Side-chain replacements in a nanobody designed against a bacterial pyrophosphokinase

The starting design was a 112-residue nanobody (VHH), modelled with all three CDRs and part of its framework against bacterial 2-amino-4-hydroxy-6-hydroxymethyldihydropteridine pyrophosphokinase, an enzyme of folate synthesis. None of these binders was made or tested, so all structures and binding effects are predictions. Numbering runs sequentially along each chain and follows no antibody scheme.

Target: MSANETAGGGGLVANVFIGLGSNLGDRRRWLEQALAKLQAHPAVKVQRQSSLYRTEPVGLREQPEFLNQVVEVATRLAAPALLEVLLQIEKDLGRVREQKWGPRNIDLDLLAYDQLQLEAPALRLPHPALRARRFVLAPWAEIAPDFVLPDAKQTVAALLQQCPDHAAVIKLET

Starting design: EVQLVESGGGLVQAGGSLRLSCVASGIDLTQSNPAWYRQPPGNERDWVATIGMEPVYEADSVKGRFTVSRDNAKNTLYLQMNSLEPEDTATYYCWDRFYRIWGQGTLVTVSS

Predicted structure:
Amino acid sequence: MSANETAGGGGLVANVFIGLGSNLGDRRRWLEQALAKLQAHPAVKVQRQSSLYRTEPVGLREQPEFLNQVVEVATRLAAPALLEVLLQIEKDLGRVREQKWGPRNIDLDLLAYDQLQLEAPALRLPHPALRARRFVLAPWAEIAPDFVLPDAKQTVAALLQQCPDHAAVIKLET
Amino acid sequence: EVQLVESGGGLVQAGGSLRLSCVASGIDLTQSNPAWYRQPPGNERDWVATIGMEPVYEADSVKGRFTVSRDNAKNTLYLQMNSLEPEDTATYYCWDRFYRIWGQGTLVTVSS
């Protein structure tokens, strides 16, 4: 019995969405590396990826703009185990000692896990705050406009249309 | 209003300890995966530690010396820093990925 087996049953769970964001250093490279690590994970299959989107930071005036992306995966991991994989990828990227891409700020956030509604410390699904943000909804709607969030009972496209967050979000060329 | 306020910084001798606090208002920090970052003088901001569901994730440079924790009752994130070295001198920031907001920072100076 391998201790590395997943807790999510045996089959692939589809309609799992992950938000990626970076605003320090070589942001495109950090996003590419994060996505590559997801693609390389044996329990995760990347199904779709959005374009990159650029947004203005809030708070600190001297920060670069954020780059954001949403990806859809299929996975045999349960949602808590998937979150831990995401956080481990963030940590692994922090081990890059070379100054090739500058400082690191890379966030991988679990946005939704099929129709699961979960209320646990450090893990709420669908993600209650991020799913209301334009920098999440715009790239998400690009790849899965018809996905219905189980708590809101609305599609991603509908949530984007009524989104109260007016921050500018610019889709970048591939 | 969403706000993060760091405190607990100061001057400490090498080998010493400090505990930093990040008090959140307007959000429930304990329902996220907040992180600590630091910015050494004249350098870019760098990741220090993130709290997950169970384990703490920490940068290799601080492994075994720094511990992140939280107090749900106080909506507060902590960074316990032990065995401090002069290279740990930096402004330390709390980061909330949900609202994409930084605190104002707290300065830690480690003298040799």

CDR2 lay along the target helix carrying Glu84, Leu87, Gln88 and Lys91, while CDR1 sat by the target's Ala122 and Arg124. CDR3 reached the strands bearing Phe66, Asn68, Asp107 and Asp109, and the framework rested on the target loop from Pro103 to Asn105.

The first mutant, E58N in CDR2, was predicted to bind about as well as the starting design. The binder's Glu58 had hydrogen-bonded to target Lys91 through its backbone, and Asn58 did the same. The glutamate's charge had apparently contributed little, and the starting design was retained.

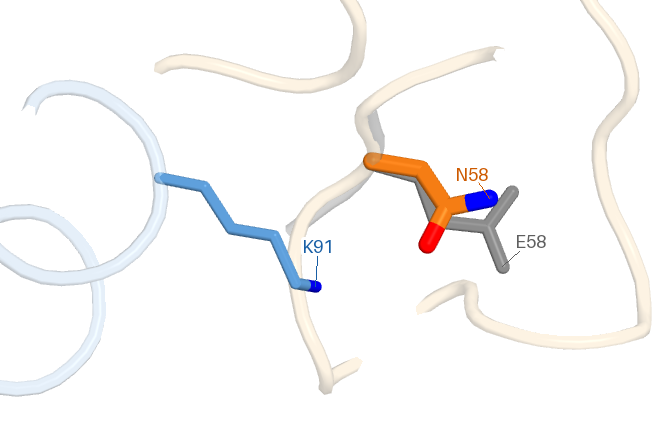
E58N beside target Lys91, with the old side chain in gray, the new one in orange and the target in blue. The close-ups each come from a single predicted structure, whose polar contacts are dashed; the discussion ignores those that don't recur across predictions.

Introduced into the starting design, P55R produced a large predicted gain in binding. Pro55 in CDR2 had only grazed target Glu84, whereas Arg55 hydrogen-bonded to target Gln88, and the binder's Met53 picked up packing against target Ala122. A long hydrogen-bond donor probably suited this polar stretch of helix, which proline could hardly engage. This became the best design so far.

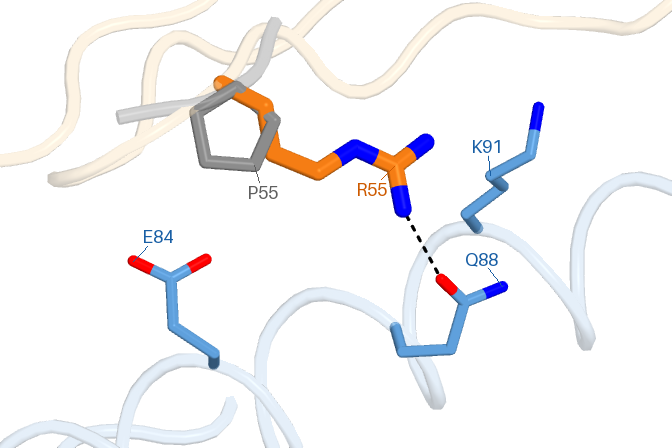
P55R with target Glu84, Gln88 and Lys91.

Between that design and its R55G mutant, the better predicted binder was the arginine version, by a wide margin. Glycine lost the bond to Gln88 and made no lasting contact. The nanobody shifted, with CDR1 giving up contacts to target Leu87, Ala122 and Arg124 while the binder's Trp47 and Tyr57 met target Trp101. This suggested that the earlier gain came from adding arginine, beyond simply removing proline, and Arg55 stayed.

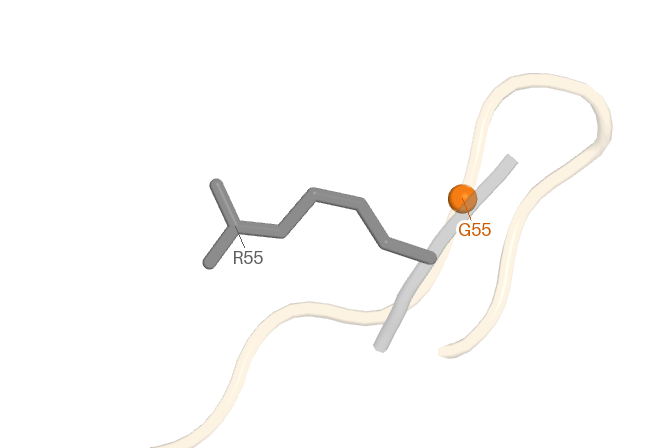
R55G, with the old binder laid onto the new pose and no target residue near enough to draw.

Judged against the best design so far, the Y57H mutant had a looser predicted hold. Tyr57 in CDR2 had lain across target Leu87, Gln88 and Lys91. Histidine still packed on Leu87 and Gln88 and hydrogen-bonded to Glu84, but no longer packed on Lys91. The smaller ring presumably covered too little of the helix, so tyrosine was kept.

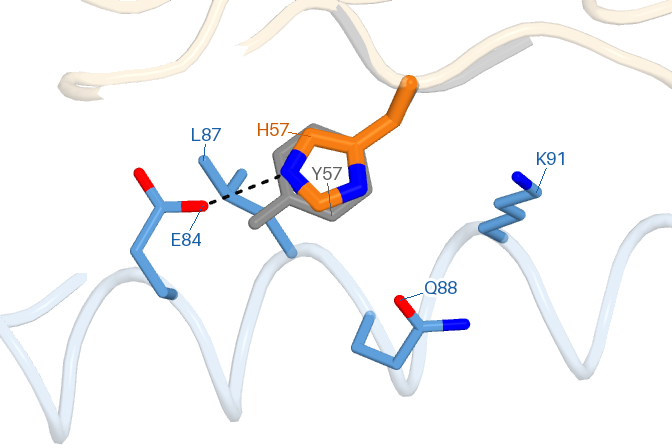
Y57H with target Glu84, Leu87, Gln88 and Lys91.

G52S sharply lowered predicted affinity and was discarded. Gly52 in CDR2 had just brushed target Leu87 and Ala122, and serine added only a faint contact with Leu83. Around it, the binder's Asn33 lost its packing on Leu87, Met53 left target Pro80, and Arg55 exchanged its Gln88 bond for a salt bridge with Glu84. The binder's Lys63 also came near the like-charged target Lys91. Even a small side chain seemed to disturb the seating of its neighbors.

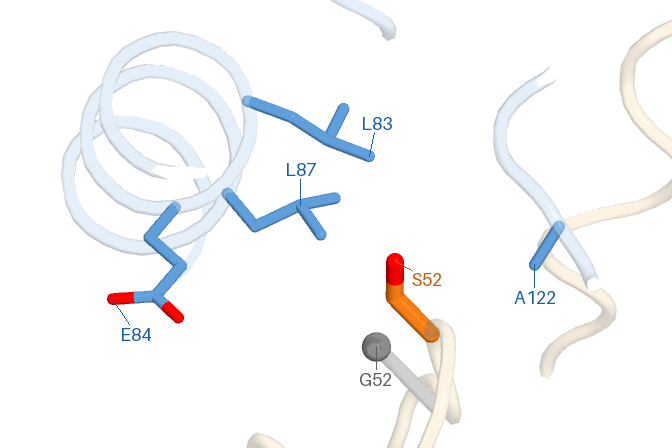
G52S with target Leu83, Glu84, Leu87 and Ala122.

Given W95L, binding was expected to be greatly diminished. Trp95 in CDR3 had packed against target Phe66 and hydrogen-bonded to Asp107. Leucine has neither the broad aromatic face nor the ring NH for those jobs. The mutant could not be placed reliably on the target, so that explanation remained an inference from the old contacts. Trp95 was retained.

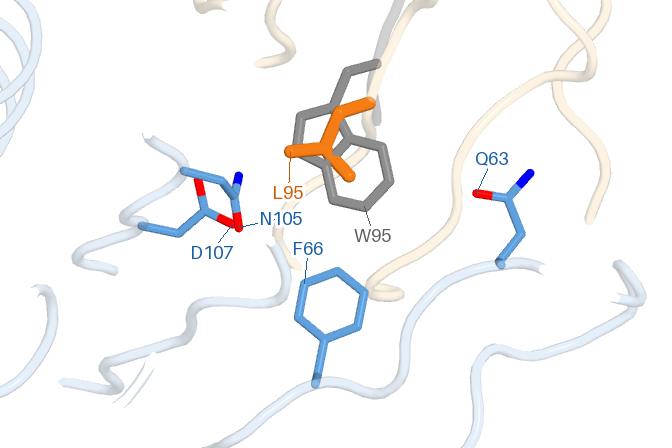
W95L with target Gln63, Phe66, Asn105 and Asp107.

Next to the best design so far, the E58D mutant was predicted to bind better. Asp58 preserved the backbone hydrogen bond to target Lys91 and added a salt bridge to it, although Met53 lost its packing on Ala122. The shorter side chain probably held its carboxylate in a better place than glutamate had. Since similarly sized asparagine had brought no gain, both length and charge appeared to matter. Asp58 was carried forward alongside Arg55.

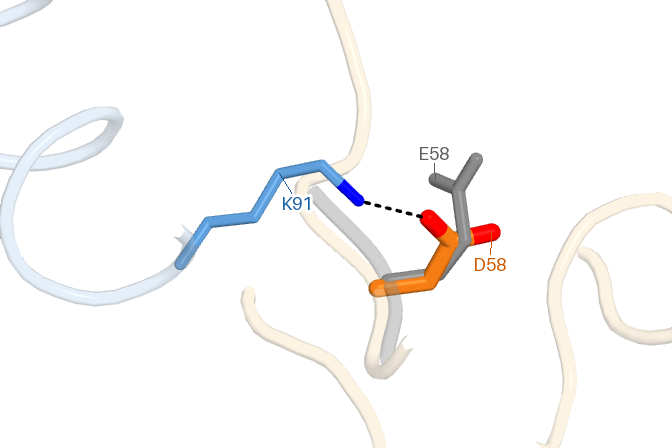
E58D beside target Lys91.

Added to that design, Q31Y produced a gain in predicted binding. Gln31 in CDR1 had packed only against target Arg124, while tyrosine also covered Glu119 and Ala120. The binder's Asn33 regained a hydrogen bond to the backbone of Ala122, and Met53 packed on that residue again. A flat ring likely fitted this strand surface well and helped settle the nearby residues. The best design so far now carried Tyr31, Arg55 and Asp58.

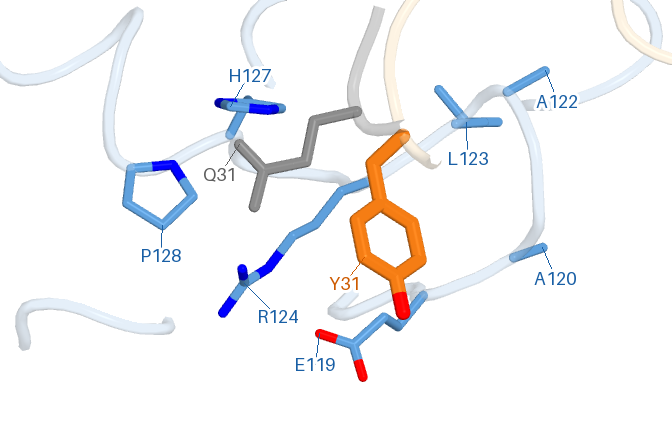
Q31Y with target residues including Glu119, Ala120, Ala122 and Arg124.

Of this design and its Y57N mutant, the tyrosine version was by far the stronger predicted binder. Here Tyr57 had hydrogen-bonded to both the side chain and backbone of target Glu84 while packing on Glu84, Leu87, Gln88 and Lys91. Asparagine retained packing on Leu87 and Lys91 and bonded to the Leu87 backbone, but lost Glu84 and Gln88. Contacts also dropped away in CDR1 and the framework. Asparagine was probably too short to span the site, and it was rejected.

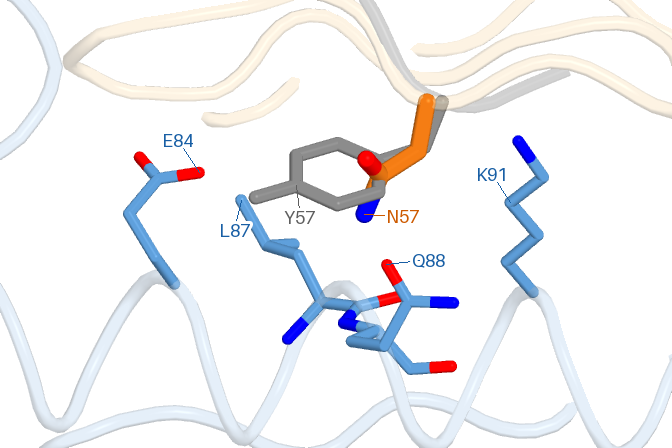
Y57N with target Glu84, Leu87, Gln88 and Lys91.

The R100L mutant had a much looser predicted hold than the best design so far. Arg100 in CDR3 had packed against target Phe66 and Phe135 and hydrogen-bonded to Asn68. Leucine kept the packing but could not make the bond. Further away, the binder's Tyr31 came off Glu119 and Ala120, and Asn33 lost its bond to Ala122. Hydrophobic contact alone seemed insufficient here, so arginine stayed.

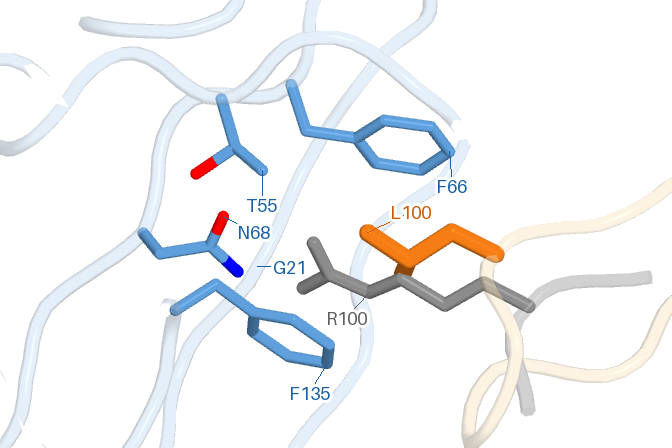
R100L with target Gly21, Thr55, Phe66, Asn68 and Phe135.

F98I kept predicted affinity at about the same level. Phe98 in CDR3 had packed on target Asp109, His127 and Leu130, with its backbone hydrogen-bonded to Arg133. Isoleucine traded Asp109 for Ala129 and preserved the rest, though the binder's Asp46 lost its packing on target Pro103. The site apparently accepted hydrophobic bulk without needing a ring. With no clear gain, Phe98 remained.

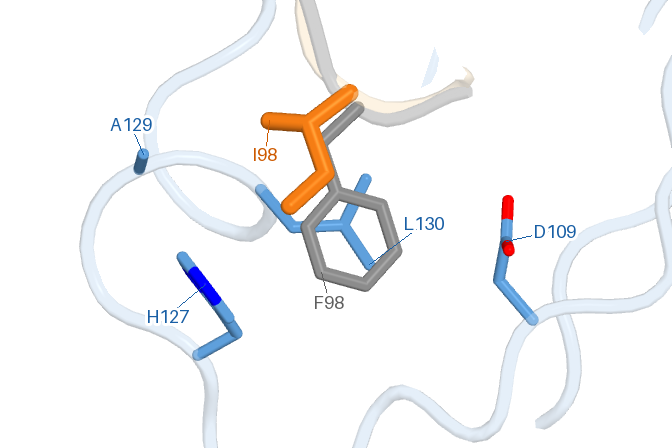
F98I with target Asp109, His127, Ala129 and Leu130.

With N33K, the model expected far weaker binding. Asn33 in CDR1 had packed on target Leu87 and hydrogen-bonded to the Ala122 backbone. Lysine gave up both for a salt bridge with target Glu90. The binder's Met53 also lost its backbone bond to Glu84, and Asp46 came away from target Pro103 and Arg104. The new charge pair evidently did not make up for the close fit of a short amide, and asparagine was kept.

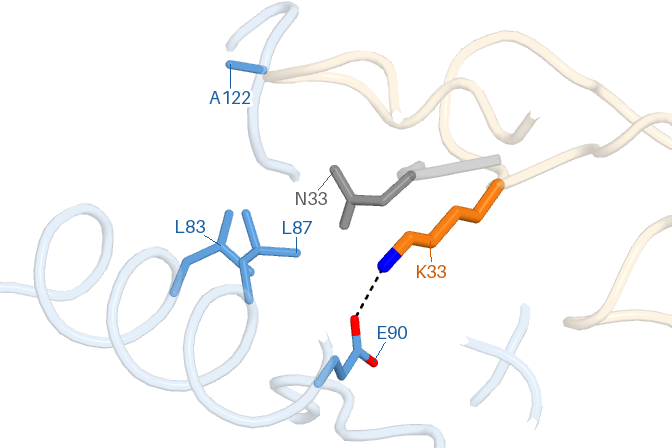
N33K with target Leu83, Leu87, Glu90 and Ala122.

The R97L mutant was predicted to bind far worse than the best design so far. The binder's Arg97, in CDR3, had formed salt bridges with target Glu90, Asp107 and Asp109. With leucine, no dependable bound arrangement emerged. Putting a shorter, uncharged side chain among those carboxylates most likely removed a central anchor, and the replacement was dropped.

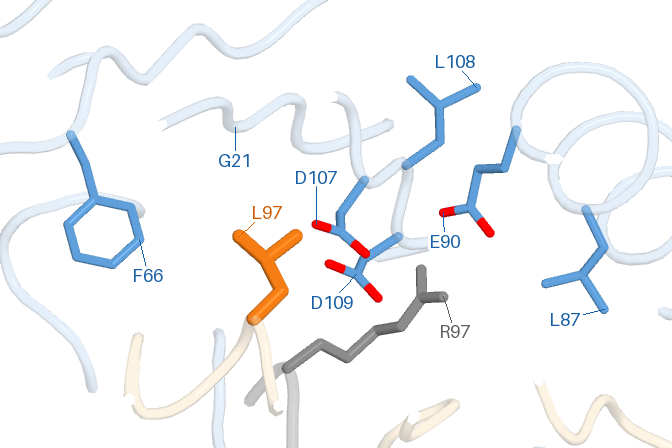
R97L with target residues including Glu90, Asp107, Leu108 and Asp109.

Introduced into the best design so far, Y57I produced a large predicted loss. Isoleucine packed on target Leu87 and Lys91 but lacked tyrosine's contacts with Glu84 and Gln88. New salt bridges, from the binder's Arg55 to Glu84 and its Asp60 to Lys91, did not compensate, and framework contacts with target Pro103 and Asn105 were lost. As with asparagine, a side chain that fell short of Glu84 seemed inadequate, so Tyr57 stayed.

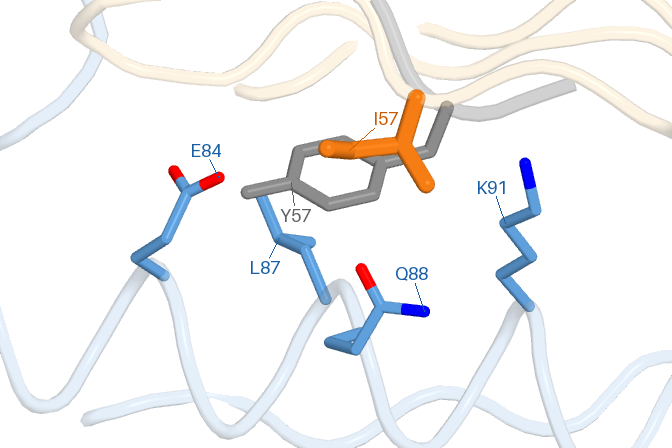
Y57I with target Glu84, Leu87, Gln88 and Lys91.

Between the best design so far and G52A, the predictions strongly favored keeping glycine. Alanine packed on target Leu87, which glycine had only skimmed, but the binder's Asn33 lost its own packing there. Thr30 lost a backbone bond to target Ala122, Tyr31 left Glu119, and the binder's Lys63 again approached Lys91. Together with the serine result, this suggested either too little room for a side chain or a backbone shape that needed glycine.

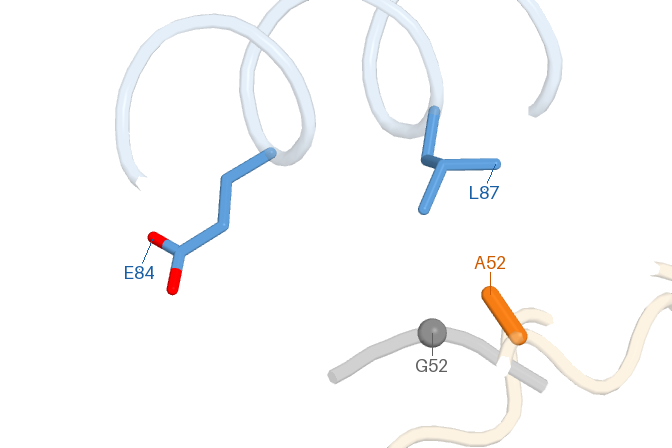
G52A with target Glu84 and Leu87.

The predicted hold of the R100Y mutant was much looser than that of the best design so far, and it was set aside. Like arginine, tyrosine packed on target Phe66 and Phe135 and hydrogen-bonded to Asn68, so the local contacts did not explain the drop. The framework gained contacts with target Asn23 and Leu24, while CDR1 lost some with Glu119 and Ala122, as it had with leucine. Arginine's charge or flexible reach may have let both sides of the interface sit properly at once.

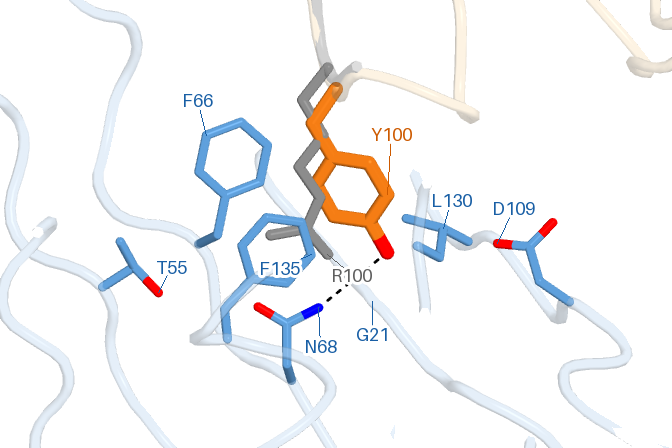
R100Y with target residues including Phe66, Asn68, Asp109 and Phe135.

Y57G greatly lowered predicted affinity. Glycine kept no stable contact with the helix that tyrosine had spanned from Glu84 to Lys91, and the nanobody moved. The binder's Arg45, Trp47 and Glu54 found new partners, while Thr30 and Tyr31 lost their contacts with target Ala122, Glu119 and Ala120. Tyrosine appeared to help orient the whole binder, and it was retained.

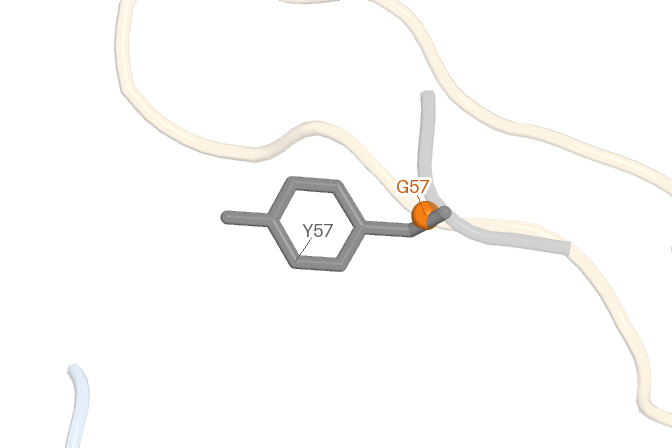
Y57G, with the old binder laid onto the new pose and no target residue close enough to show.

The best design overall combined Q31Y, P55R and E58D. It was predicted to bind far better than the starting design, and its interface was modelled with confidence.

Final design: EVQLVESGGGLVQAGGSLRLSCVASGIDLTYSNPAWYRQPPGNERDWVATIGMERVYDADSVKGRFTVSRDNAKNTLYLQMNSLEPEDTATYYCWDRFYRIWGQGTLVTVSS

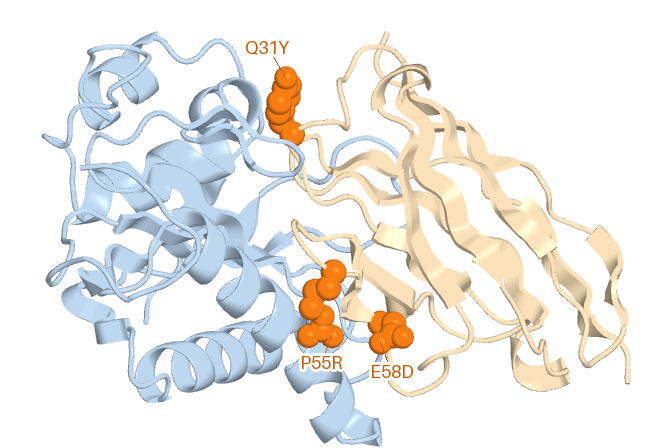
The final complex, with the target in pale blue, the binder in pale orange and the side chains that differ from the start as orange spheres.

For this target, the predictions favored a binder anchored on both the acidic strand surface and the neighboring helix. In CDR3, that meant Arg97 among the target's Glu90, Asp107 and Asp109, Trp95 offering a ring to Phe66 and a donor to Asp107, and Arg100 against Phe66, Phe135 and Asn68. Binder position 98 was more forgiving, accepting phenylalanine or isoleucine beside target His127 and Leu130.

Along the target helix, the favored CDR2 residues were a long donor, Arg55, for Gln88, a large hydroxyl-bearing ring, Tyr57, reaching from Glu84 to Lys91, and a short acid, Asp58, for Lys91. CDR1 did best with aromatic Tyr31 over the target's Glu119, Ala120 and Arg124, and compact Asn33 between Leu87 and the Ala122 backbone.

The predictions argued against adding a side chain at binder position 52, shrinking 55 or 57, putting lysine at 33, leucine at 95, 97 or 100, or tyrosine at 100. They also gave little reason to pursue a new salt bridge or packing contact if it came at the cost of the surrounding fit.